# Shaping a minibinder against a Nudix hydrolase domain-containing protein

The starting design was a 64-residue minibinder directed at a Nudix hydrolase domain-containing protein.

Target sequence: MAIALSCGLVLLNEDAEILLAHATETRHWDIPKGAPEPGESDREAALRETREETGLVLAPHTLIELGRFALRRGKDVHLFATRLRRADISLNALICTSMFASYHSGRLIPEMDAYRWASADDVPHYASQSLARLFAVALPLAEIHARLLAAGR

Starting binder sequence: DETENFAYTLNYKYEFEGGGKKGKITAEFPLTEHMYELRAPKYKKLFKKLAAKAERDFLESLKQ

This is the structural model for those sequences.
């Protein structure tokens, strides 16, 4: 059985809150992530998906590698992390340029239509169960934040 | 809940034709009142790019 891979970005602020994007027409919030394209490294894919889904352009050298994890049966994620101050991002200015066909209207809509900071306690209320479990068990947000600080971020 | 309810949906449509055939592209952008001034111009610009691409692809398909 082939394992699907997405490459994604954990963006934390100074309070160790994670940036989440609302998946349009769902109840779930997600990190920016997606499959690598041919010829693209996993780091490059995470950066491209972040740009497409939030409009943020991040420098590759600011990312630390977190590793590859099983998100659910048949699906892995390769995660990278960076840290920015809340004041450096206006959530209302973020924009998703990746489009899909609406389940309700059939018209093209952005894949993501809202953004928020979420604390570790908030993540289970917003994210899918599999993503929430990942950040509860394998990758606590406080641990990621400490690793970013240790790396000078 | 800190997410605002959507107050509008911006709907865009562009129709094009060639070779006796017609095509169209439509897009829908949900917005809160709070986001309108920041996002509506960006969505308009994005739709113009999507529409130009859709029209180019349509016209290219007629050459094949």
């Amino acid at each position: 059985m082939a394992i699907a891979l997405s490459c994604g970005l954990v963006l934390l602020n100074e309070d160790a809150e994670i940036l989440l994007a609302h998946a349009t027409e769902t109840r779930h919030w997600d990190i920016p992530k997606g499959a690598p394209e041919p010829g693209e490294s996993d780091r490059e894919a995470a950066l491209r998906e972040t740009r497409e889904e939030t409009g943020l352009v991040l420098a590759p050298h600011t990312l630390i590698e977190l590793g590859r994890f099983a998100l659910r049966r048949g699906k892995d994620v390769h995660l990278f992390a960076t840290r920015l101050r809340r004041a450096d991002i206006s959530l209302n200015a973020l924009i998703c340029t990746s489009m899909f066909a609406s389940y309700h209207s059939g018209r093209l809509i952005p894949e993501m239509d809202a953004y928020r900071w979420a604390s570790a306690d908030d993540v289970p209320h917003y994210a899918s169960q599999s993503l929430a479990r990942l950040f509860a068990v394998a990758l606590p947000l406080a641990e990621i934040h400490a690793r970013l600080l240790a790396a000078g971020r | 809940d800190e997410t605002e309810n959507f107050a509008y949906t911006l709907n865009y449509k562009y129709e094009f034709e060639g070779g006796g055939k017609k095509g169209k592209i439509t897009a829908e952008f949900p917005l809160t009142e709070h986001m309108y001034e920041l996002r509506a111009p960006k969505y308009k610009k994005l739709f113009k790019k999507l529409a130009a691409k859709a029209e180019r692809d349509f016209l290219e398909s007629l050459k094949q």

The binder's second strand lay alongside a target strand, with Thr26 and Glu28 making backbone hydrogen bonds to target Leu108. Its first helix covered the target stretch from Leu91 to Met99, where binder Arg39 hydrogen-bonded to the target backbone. In the binder's N-terminal loop, Asp1 paired with target Arg116 and Phe6 rested on target Asp113.

All structures and effects described here were computed, not measured in experiments. Each mutant was made from the best design so far, called the baseline, and compared with it.

## 1. Ile25→Phe

Ile25→Phe was predicted to make the binder looser than the baseline. Ile25, on the second strand, had packed against target Leu108, whereas the mutant could not be placed reliably on the target. A rigid aromatic ring may have fitted that leucine less well than a compact, branched side chain. Isoleucine stayed.

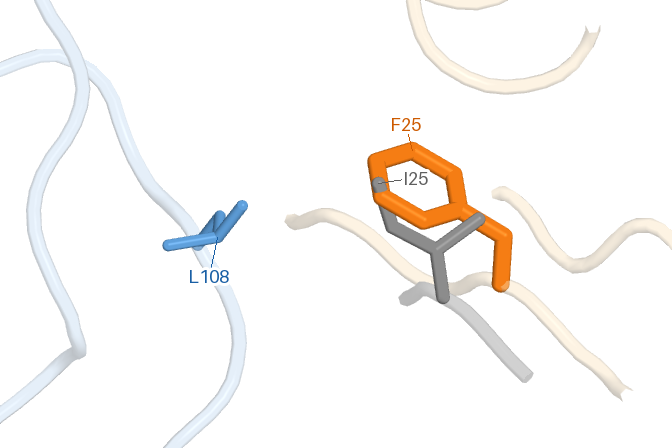
Ile25→Phe beside target Leu108, with the old side chain in gray, the new one in orange and the target in blue. Each close-up shows one of several predicted models, with close polar atoms joined by dashes; the text counts only contacts that most of the models share.

## 2. Glu28→Lys

The computed annotation for Glu28→Lys was affinity-reducing. From the second strand, Glu28 had hydrogen-bonded to target Ser105 and lain against Arg107 and Ile109. The mutant's position was uncertain, but a positive charge beside the target's arginine would plausibly be repelled. Glutamate was retained.

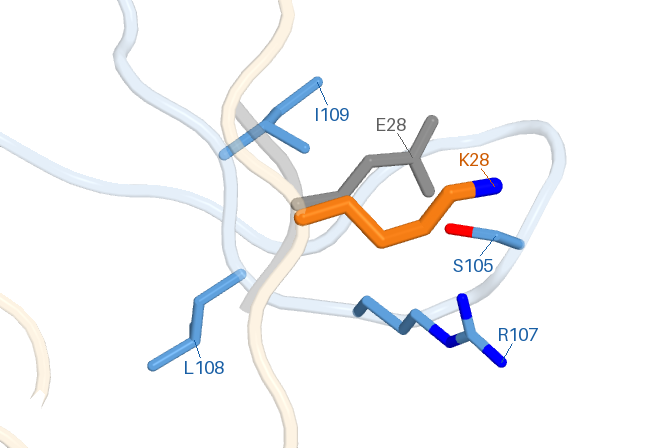
Glu28→Lys laid onto the earlier pose, with target Ser105, Arg107, Leu108 and Ile109.

## 3. Lys42→Val

Relative to the baseline, Lys42→Val was expected to bind about the same. Lys42, in the first helix, had touched target Ile95 and hydrogen-bonded to the backbone of Ala93. Valine's side chain cannot make that bond, suggesting it was dispensable, although no dependable model of the complex emerged to confirm this. The baseline was unchanged.

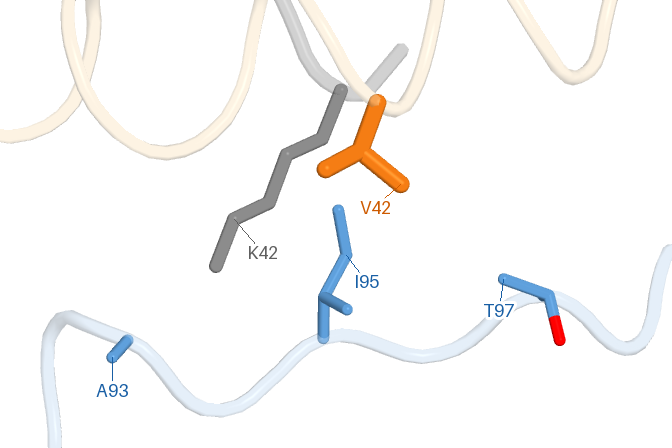
Lys42→Val with target Ala93, Ile95 and Thr97.

## 4. Phe6→Tyr

In silico, the affinity of the Phe6→Tyr mutant declined relative to the baseline. The loop phenylalanine had rested against target Asp113. Tyrosine adds only a hydroxyl, so the site may have lacked room or a partner for that group, though the mutant's placement was too doubtful to tell. Phenylalanine stayed.

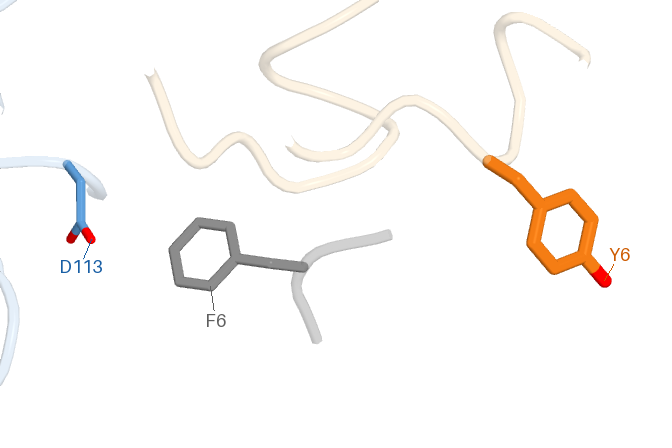
Phe6→Tyr laid onto the earlier pose, with target Asp113.

## 5. Glu2→Pro

Glu2→Pro made the modelled binding far tighter than the baseline's. Glu2, in the N-terminal loop, had made no lasting contact, while proline settled against target His22, Trp29 and Ala114. Its nonpolar ring suits aromatic surfaces and also restricts the backbone, and both properties may have helped. This mutant became the baseline.

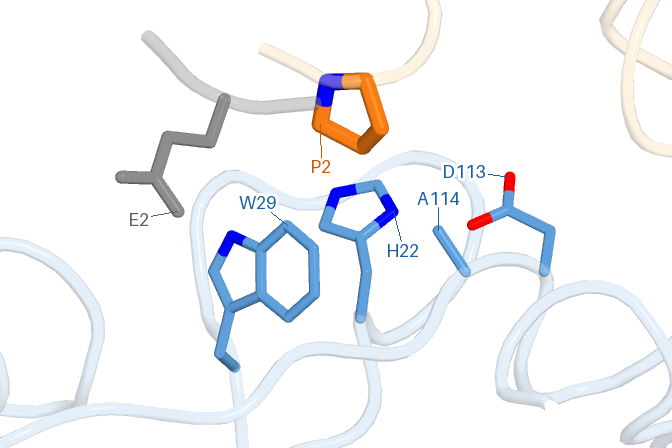
Glu2→Pro with target His22, Trp29, Asp113 and Ala114, the old binder laid onto the new pose.

## 6. Ala27→Leu

The prediction marked Ala27→Leu as strongly affinity-reducing. Alanine's methyl group, on the second strand, had sat against target Leu108, and no credible bound arrangement was found with leucine. The longer side chain may have crowded the paired strands, as can happen even beside a hydrophobic neighbor. The replacement was dropped.

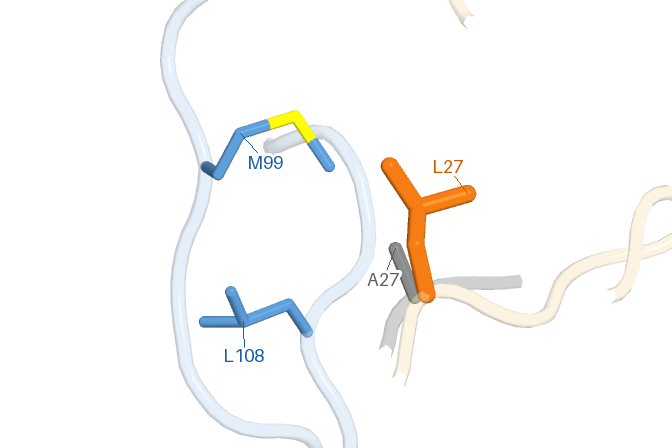
Ala27→Leu with target Met99 and Leu108.

## 7. Leu38→Tyr

Compared with the baseline, Leu38→Tyr was predicted to bind worse. Either side chain at this helix position lay against target Asn92 and Ala93. Nearby, binder Arg39 gained a hydrogen bond to the backbone of target Leu91 but left Ile95, and binder Tyr43 reached target Pro110. These mixed changes did not explain the decline. Leucine stayed.

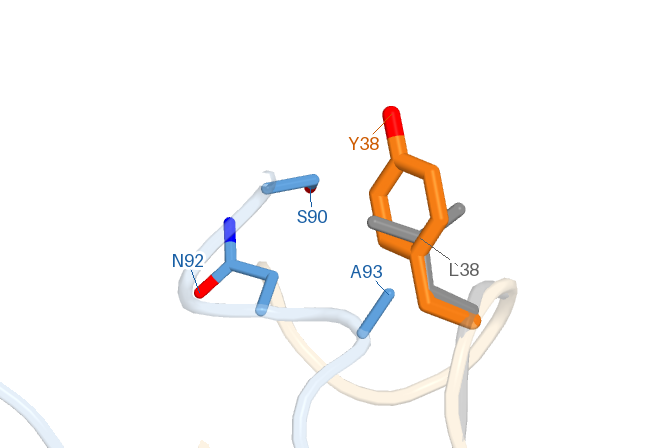
Leu38→Tyr with target Ser90, Asn92 and Ala93.

## 8. Ile25→Met

The computed affinity of the Ile25→Met mutant fell far below the baseline's. Isoleucine's contact with target Leu108 gave way to a complex that could not be modelled with confidence. Since methionine and phenylalanine are both hydrophobic, isoleucine's shape probably mattered, perhaps through the β-branching that favors strands. It was kept.

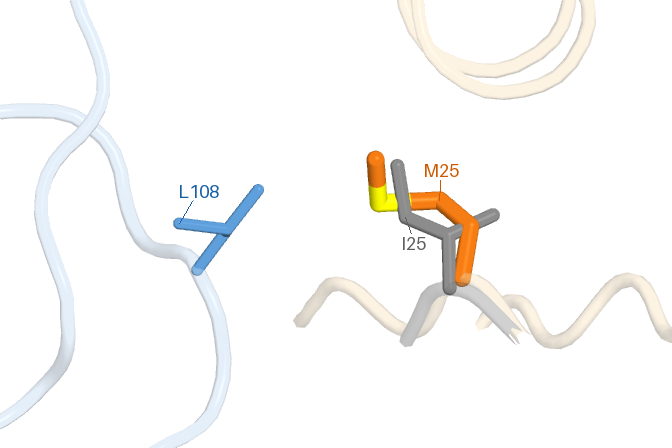
Ile25→Met beside target Leu108.

## 9. His34→Leu

His34→Leu was expected to loosen binding relative to the baseline. Both residues only grazed target Asn92 from the first helix. Binder Arg39 and Tyr43 changed contacts just as they had with Leu38→Tyr, and binder Glu28 lost touch with target Ile109. Nothing at position 34 itself accounted for the result, and histidine remained.

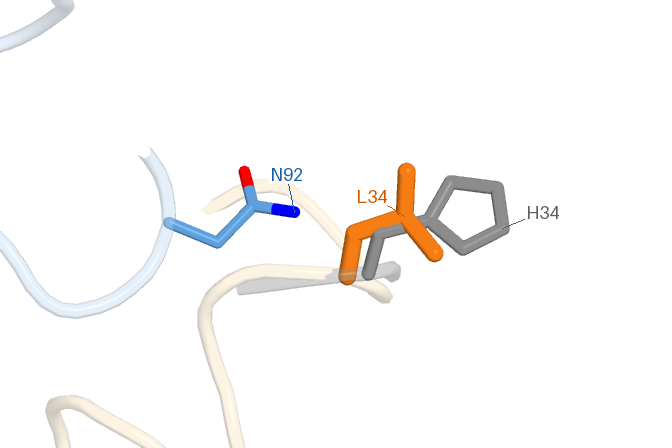
His34→Leu near target Asn92.

## 10. Thr26→Glu

The computed annotation for Thr26→Glu was affinity-enhancing. Threonine had lain against target Arg107 while its backbone bonded to that of Leu108. Glutamate preserved both interactions and added a salt bridge to Arg107. Pairing charges without disturbing the strands was the likely benefit, and Glu26 joined Pro2 in the baseline.

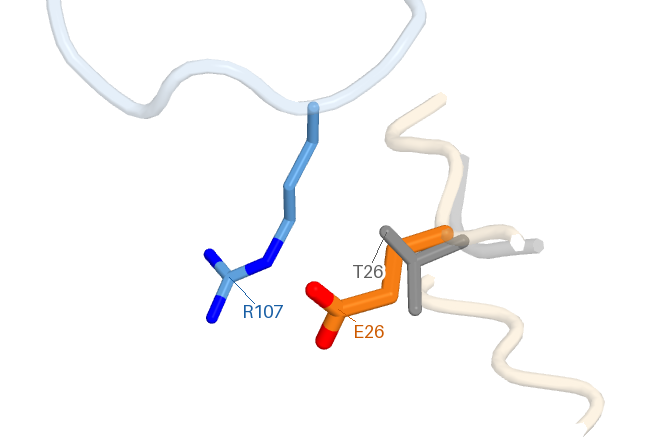
Thr26→Glu beside target Arg107.

## 11. Met35→Leu

Relative to the baseline, Met35→Leu was predicted to bind far worse. Met35, in the first helix, had leaned on target Asn92, while the mutant had no trustworthy placement. Slender, flexible methionine may have fitted where forked leucine could not, but that contact alone hardly explained so large an effect. Methionine stayed.

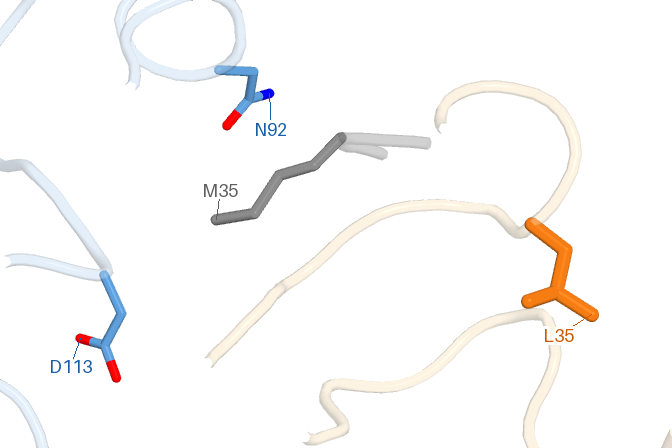
Met35→Leu laid onto the earlier pose, with target Asn92 and Asp113.

## 12. Glu4→Pro

In silico, the affinity of the Glu4→Pro mutant improved over the baseline. Glu4 had lacked a stable partner, whereas Pro4 occupied the target patch of His22, Trp29 and Ala114 where Pro2 had first settled. Pro2 now lay against target Arg27 and Tyr126, with a backbone hydrogen bond to Trp29. The stiffer loop apparently engaged more of the target, and the replacement was carried forward.

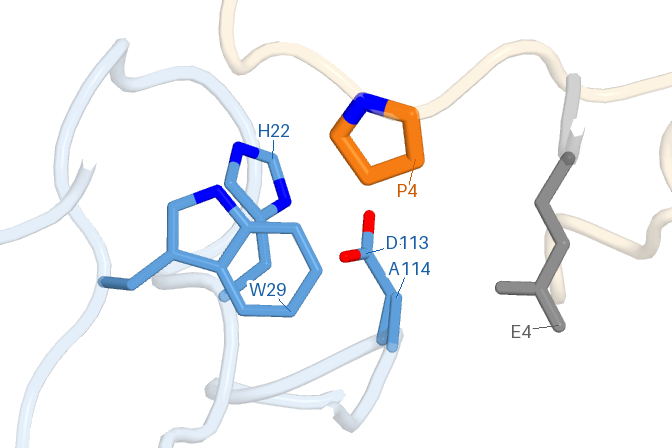
Glu4→Pro with target His22, Trp29, Asp113 and Ala114, the old binder laid onto the new pose.

## 13. Ala27→Val

Ala27→Val left predicted binding neither tighter nor looser than the baseline's. Valine kept alanine's contact with target Leu108, while binder Pro30 exchanged target Pro110 for Ile109. Together with the leucine mutant, this suggested room for a modest increase in size, but no reward for it. Alanine was retained.

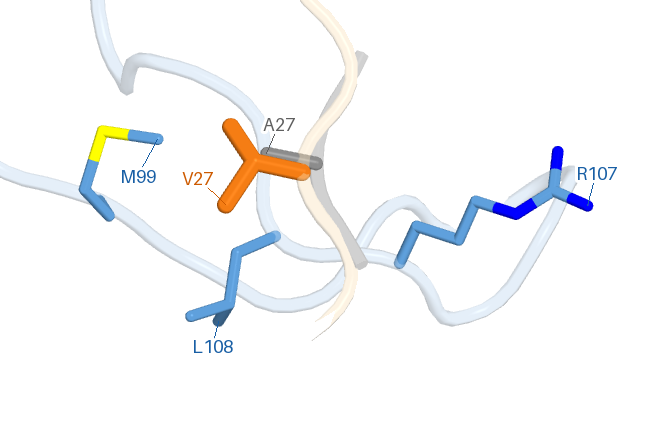
Ala27→Val with target Met99, Arg107 and Leu108.

## 14. Glu28→Lys

On the current baseline, Glu28→Lys was computed to be strongly affinity-reducing. By now Glu28 formed a salt bridge with target Arg107 as well as its hydrogen bond to Ser105. The lysine mutant again could not be placed with certainty. Trading an attraction for a likely repulsion may explain why the penalty was larger this time. Glutamate stayed.

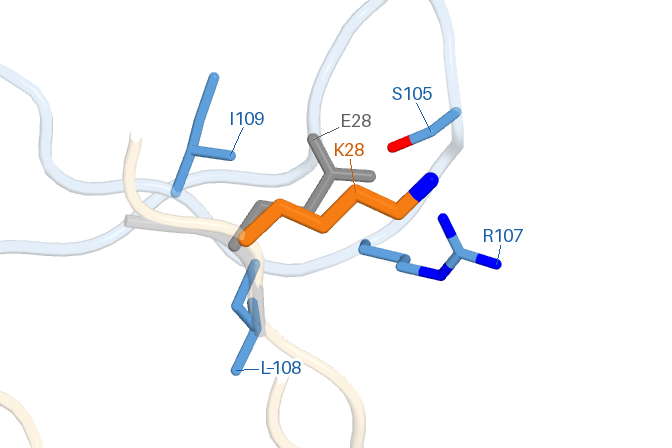
Glu28→Lys laid onto the earlier pose, with target Ser105, Arg107, Leu108 and Ile109.

## 15. Phe6→Asn

Against the baseline, Phe6→Asn was expected to bind far worse. The ring had covered target Asp113 and Ala114, but the small, polar asparagine held no steady contact. The binder shifted, and its Pro30 also lost target Asp113. Phenylalanine, which was kept, seemed to seat the loop through a fit that even tyrosine had not matched.

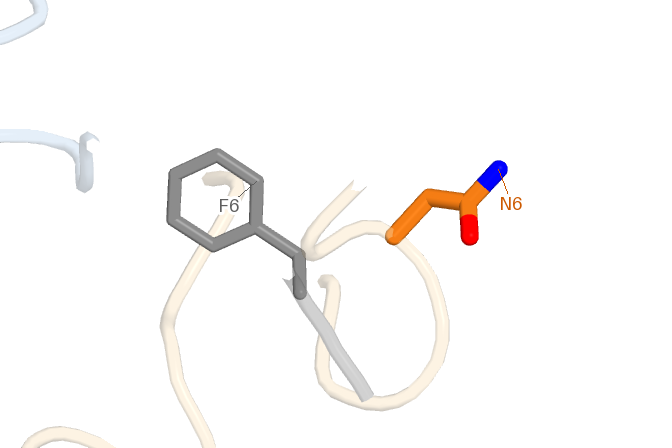
Phe6→Asn, with the old binder laid onto the new pose.

## 16. Pro4→Ala

The modelled affinity of the Pro4→Ala mutant declined from the baseline. Alanine gave up proline's contacts with target His22, Trp29 and Ala114. Binder Pro2 also lost its hydrogen bond to target Trp29 and its contact with Tyr126, suggesting that Pro4 helped position the rest of the loop. Proline remained.

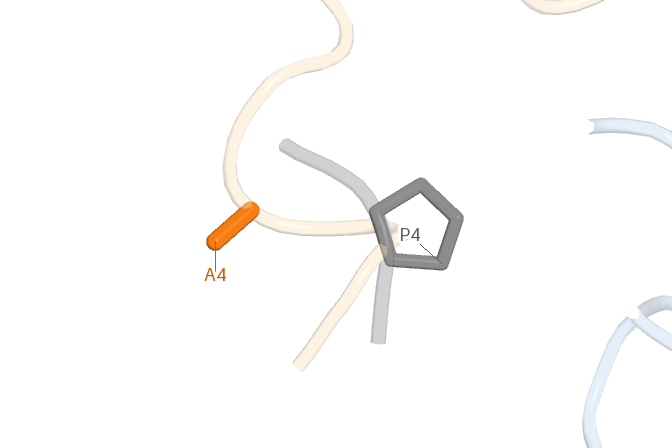
Pro4→Ala, with the old binder laid onto the new pose.

## 17. Lys42→Tyr

Lys42→Tyr was predicted to make the binder far looser than the baseline. Tyrosine kept target Ile95 and reached Thr97, but the hydrogen bond to Ala93 vanished and binder Arg39 came away from Ile95. Because valine had been tolerated without being able to form that bond, the ring's bulk was the likelier cause. Lysine stayed.

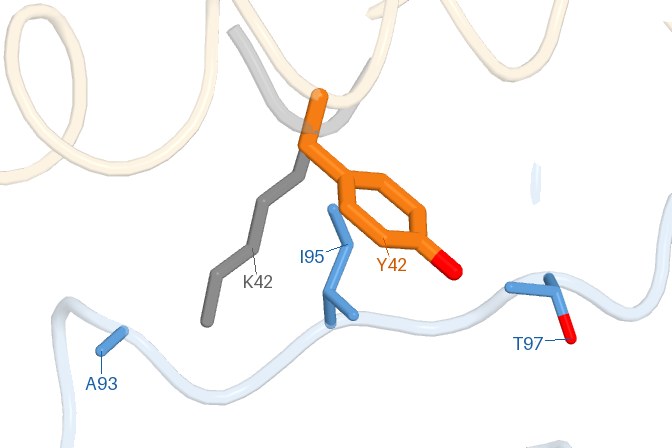
Lys42→Tyr with target Ala93, Ile95 and Thr97.

## 18. Glu26→Asp

The prediction marked Glu26→Asp as strongly affinity-reducing. Aspartate still touched target Arg107 and formed the salt bridge, but the binder shifted and this residue's backbone hydrogen bond with target Leu108 was lost. The shorter side chain, also less suited to strands, may have reached the arginine only at the expense of strand pairing. Glutamate was kept.

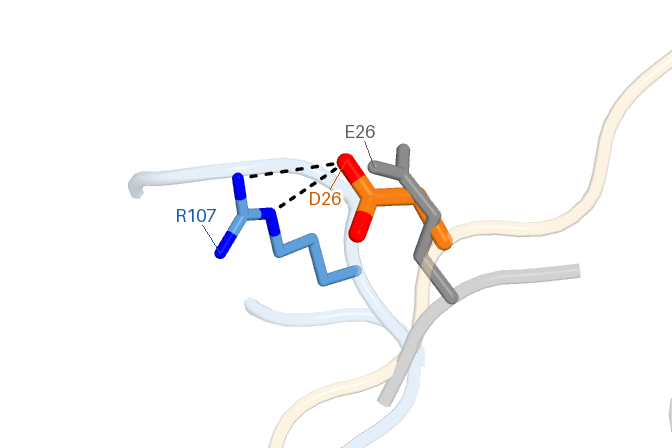
Glu26→Asp beside target Arg107.

## 19. Phe29→Tyr

Relative to the baseline, Phe29→Tyr was computed to bind far worse. Either ring reached from the second strand to target Met99 and Pro110, but with tyrosine, binder Leu50 lost its contact with Met99. The added hydroxyl may have disturbed this nonpolar cluster. The replacement was dropped.

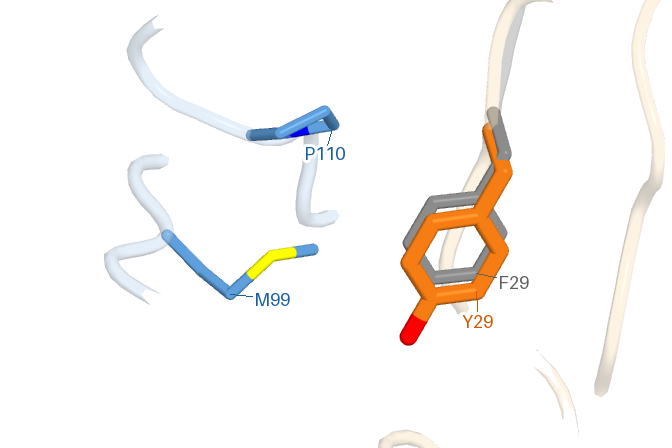
Phe29→Tyr with target Met99 and Pro110.

## The resulting design and what the target favored

The best design overall was mutant 12, which carried Glu2→Pro, Glu4→Pro and Thr26→Glu. It was predicted to bind far better than the start, and its interface was modelled with confidence.

Final binder sequence: DPTPNFAYTLNYKYEFEGGGKKGKIEAEFPLTEHMYELRAPKYKKLFKKLAAKAERDFLESLKQ

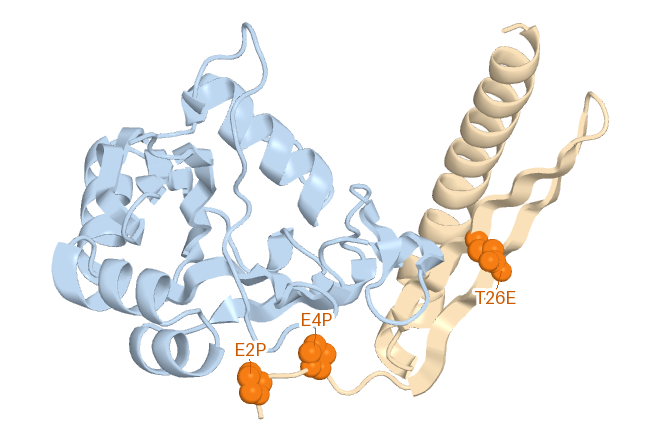
The whole final complex, with the target in pale blue, the binder in pale orange and the side chains that differ from the start as orange spheres.

In the binder's N-terminal loop, the predictions favored prolines at positions 2 and 4, facing the target's aromatic surface around His22, Trp29 and Tyr126. At position 6, against target Asp113 and Ala114, they preferred phenylalanine to tyrosine or asparagine.

Along the second strand, they favored intact backbone pairing with target Leu108 and glutamates at binder positions 26 and 28 beside target Arg107. The intervening positions did best with closely fitting nonpolar side chains: isoleucine at 25, alanine or valine at 27, and phenylalanine at 29.

In the first helix, they favored keeping His34, Met35 and Leu38, with lysine or, less certainly, valine at 42. Binder Arg39 bonded to the target backbone, and Tyr43, Leu46 and Leu50 added packing, but these were never replaced, so their importance went untested.

Above all, the predictions argued against positive charge at binder position 28, large side chains at 27, aromatic rings at 25, 38 or 42, and hydroxyls on the interface phenylalanines. Similar chemistry was no guarantee of fit, since Ile25→Met, Glu26→Asp and Met35→Leu each carried a large predicted cost.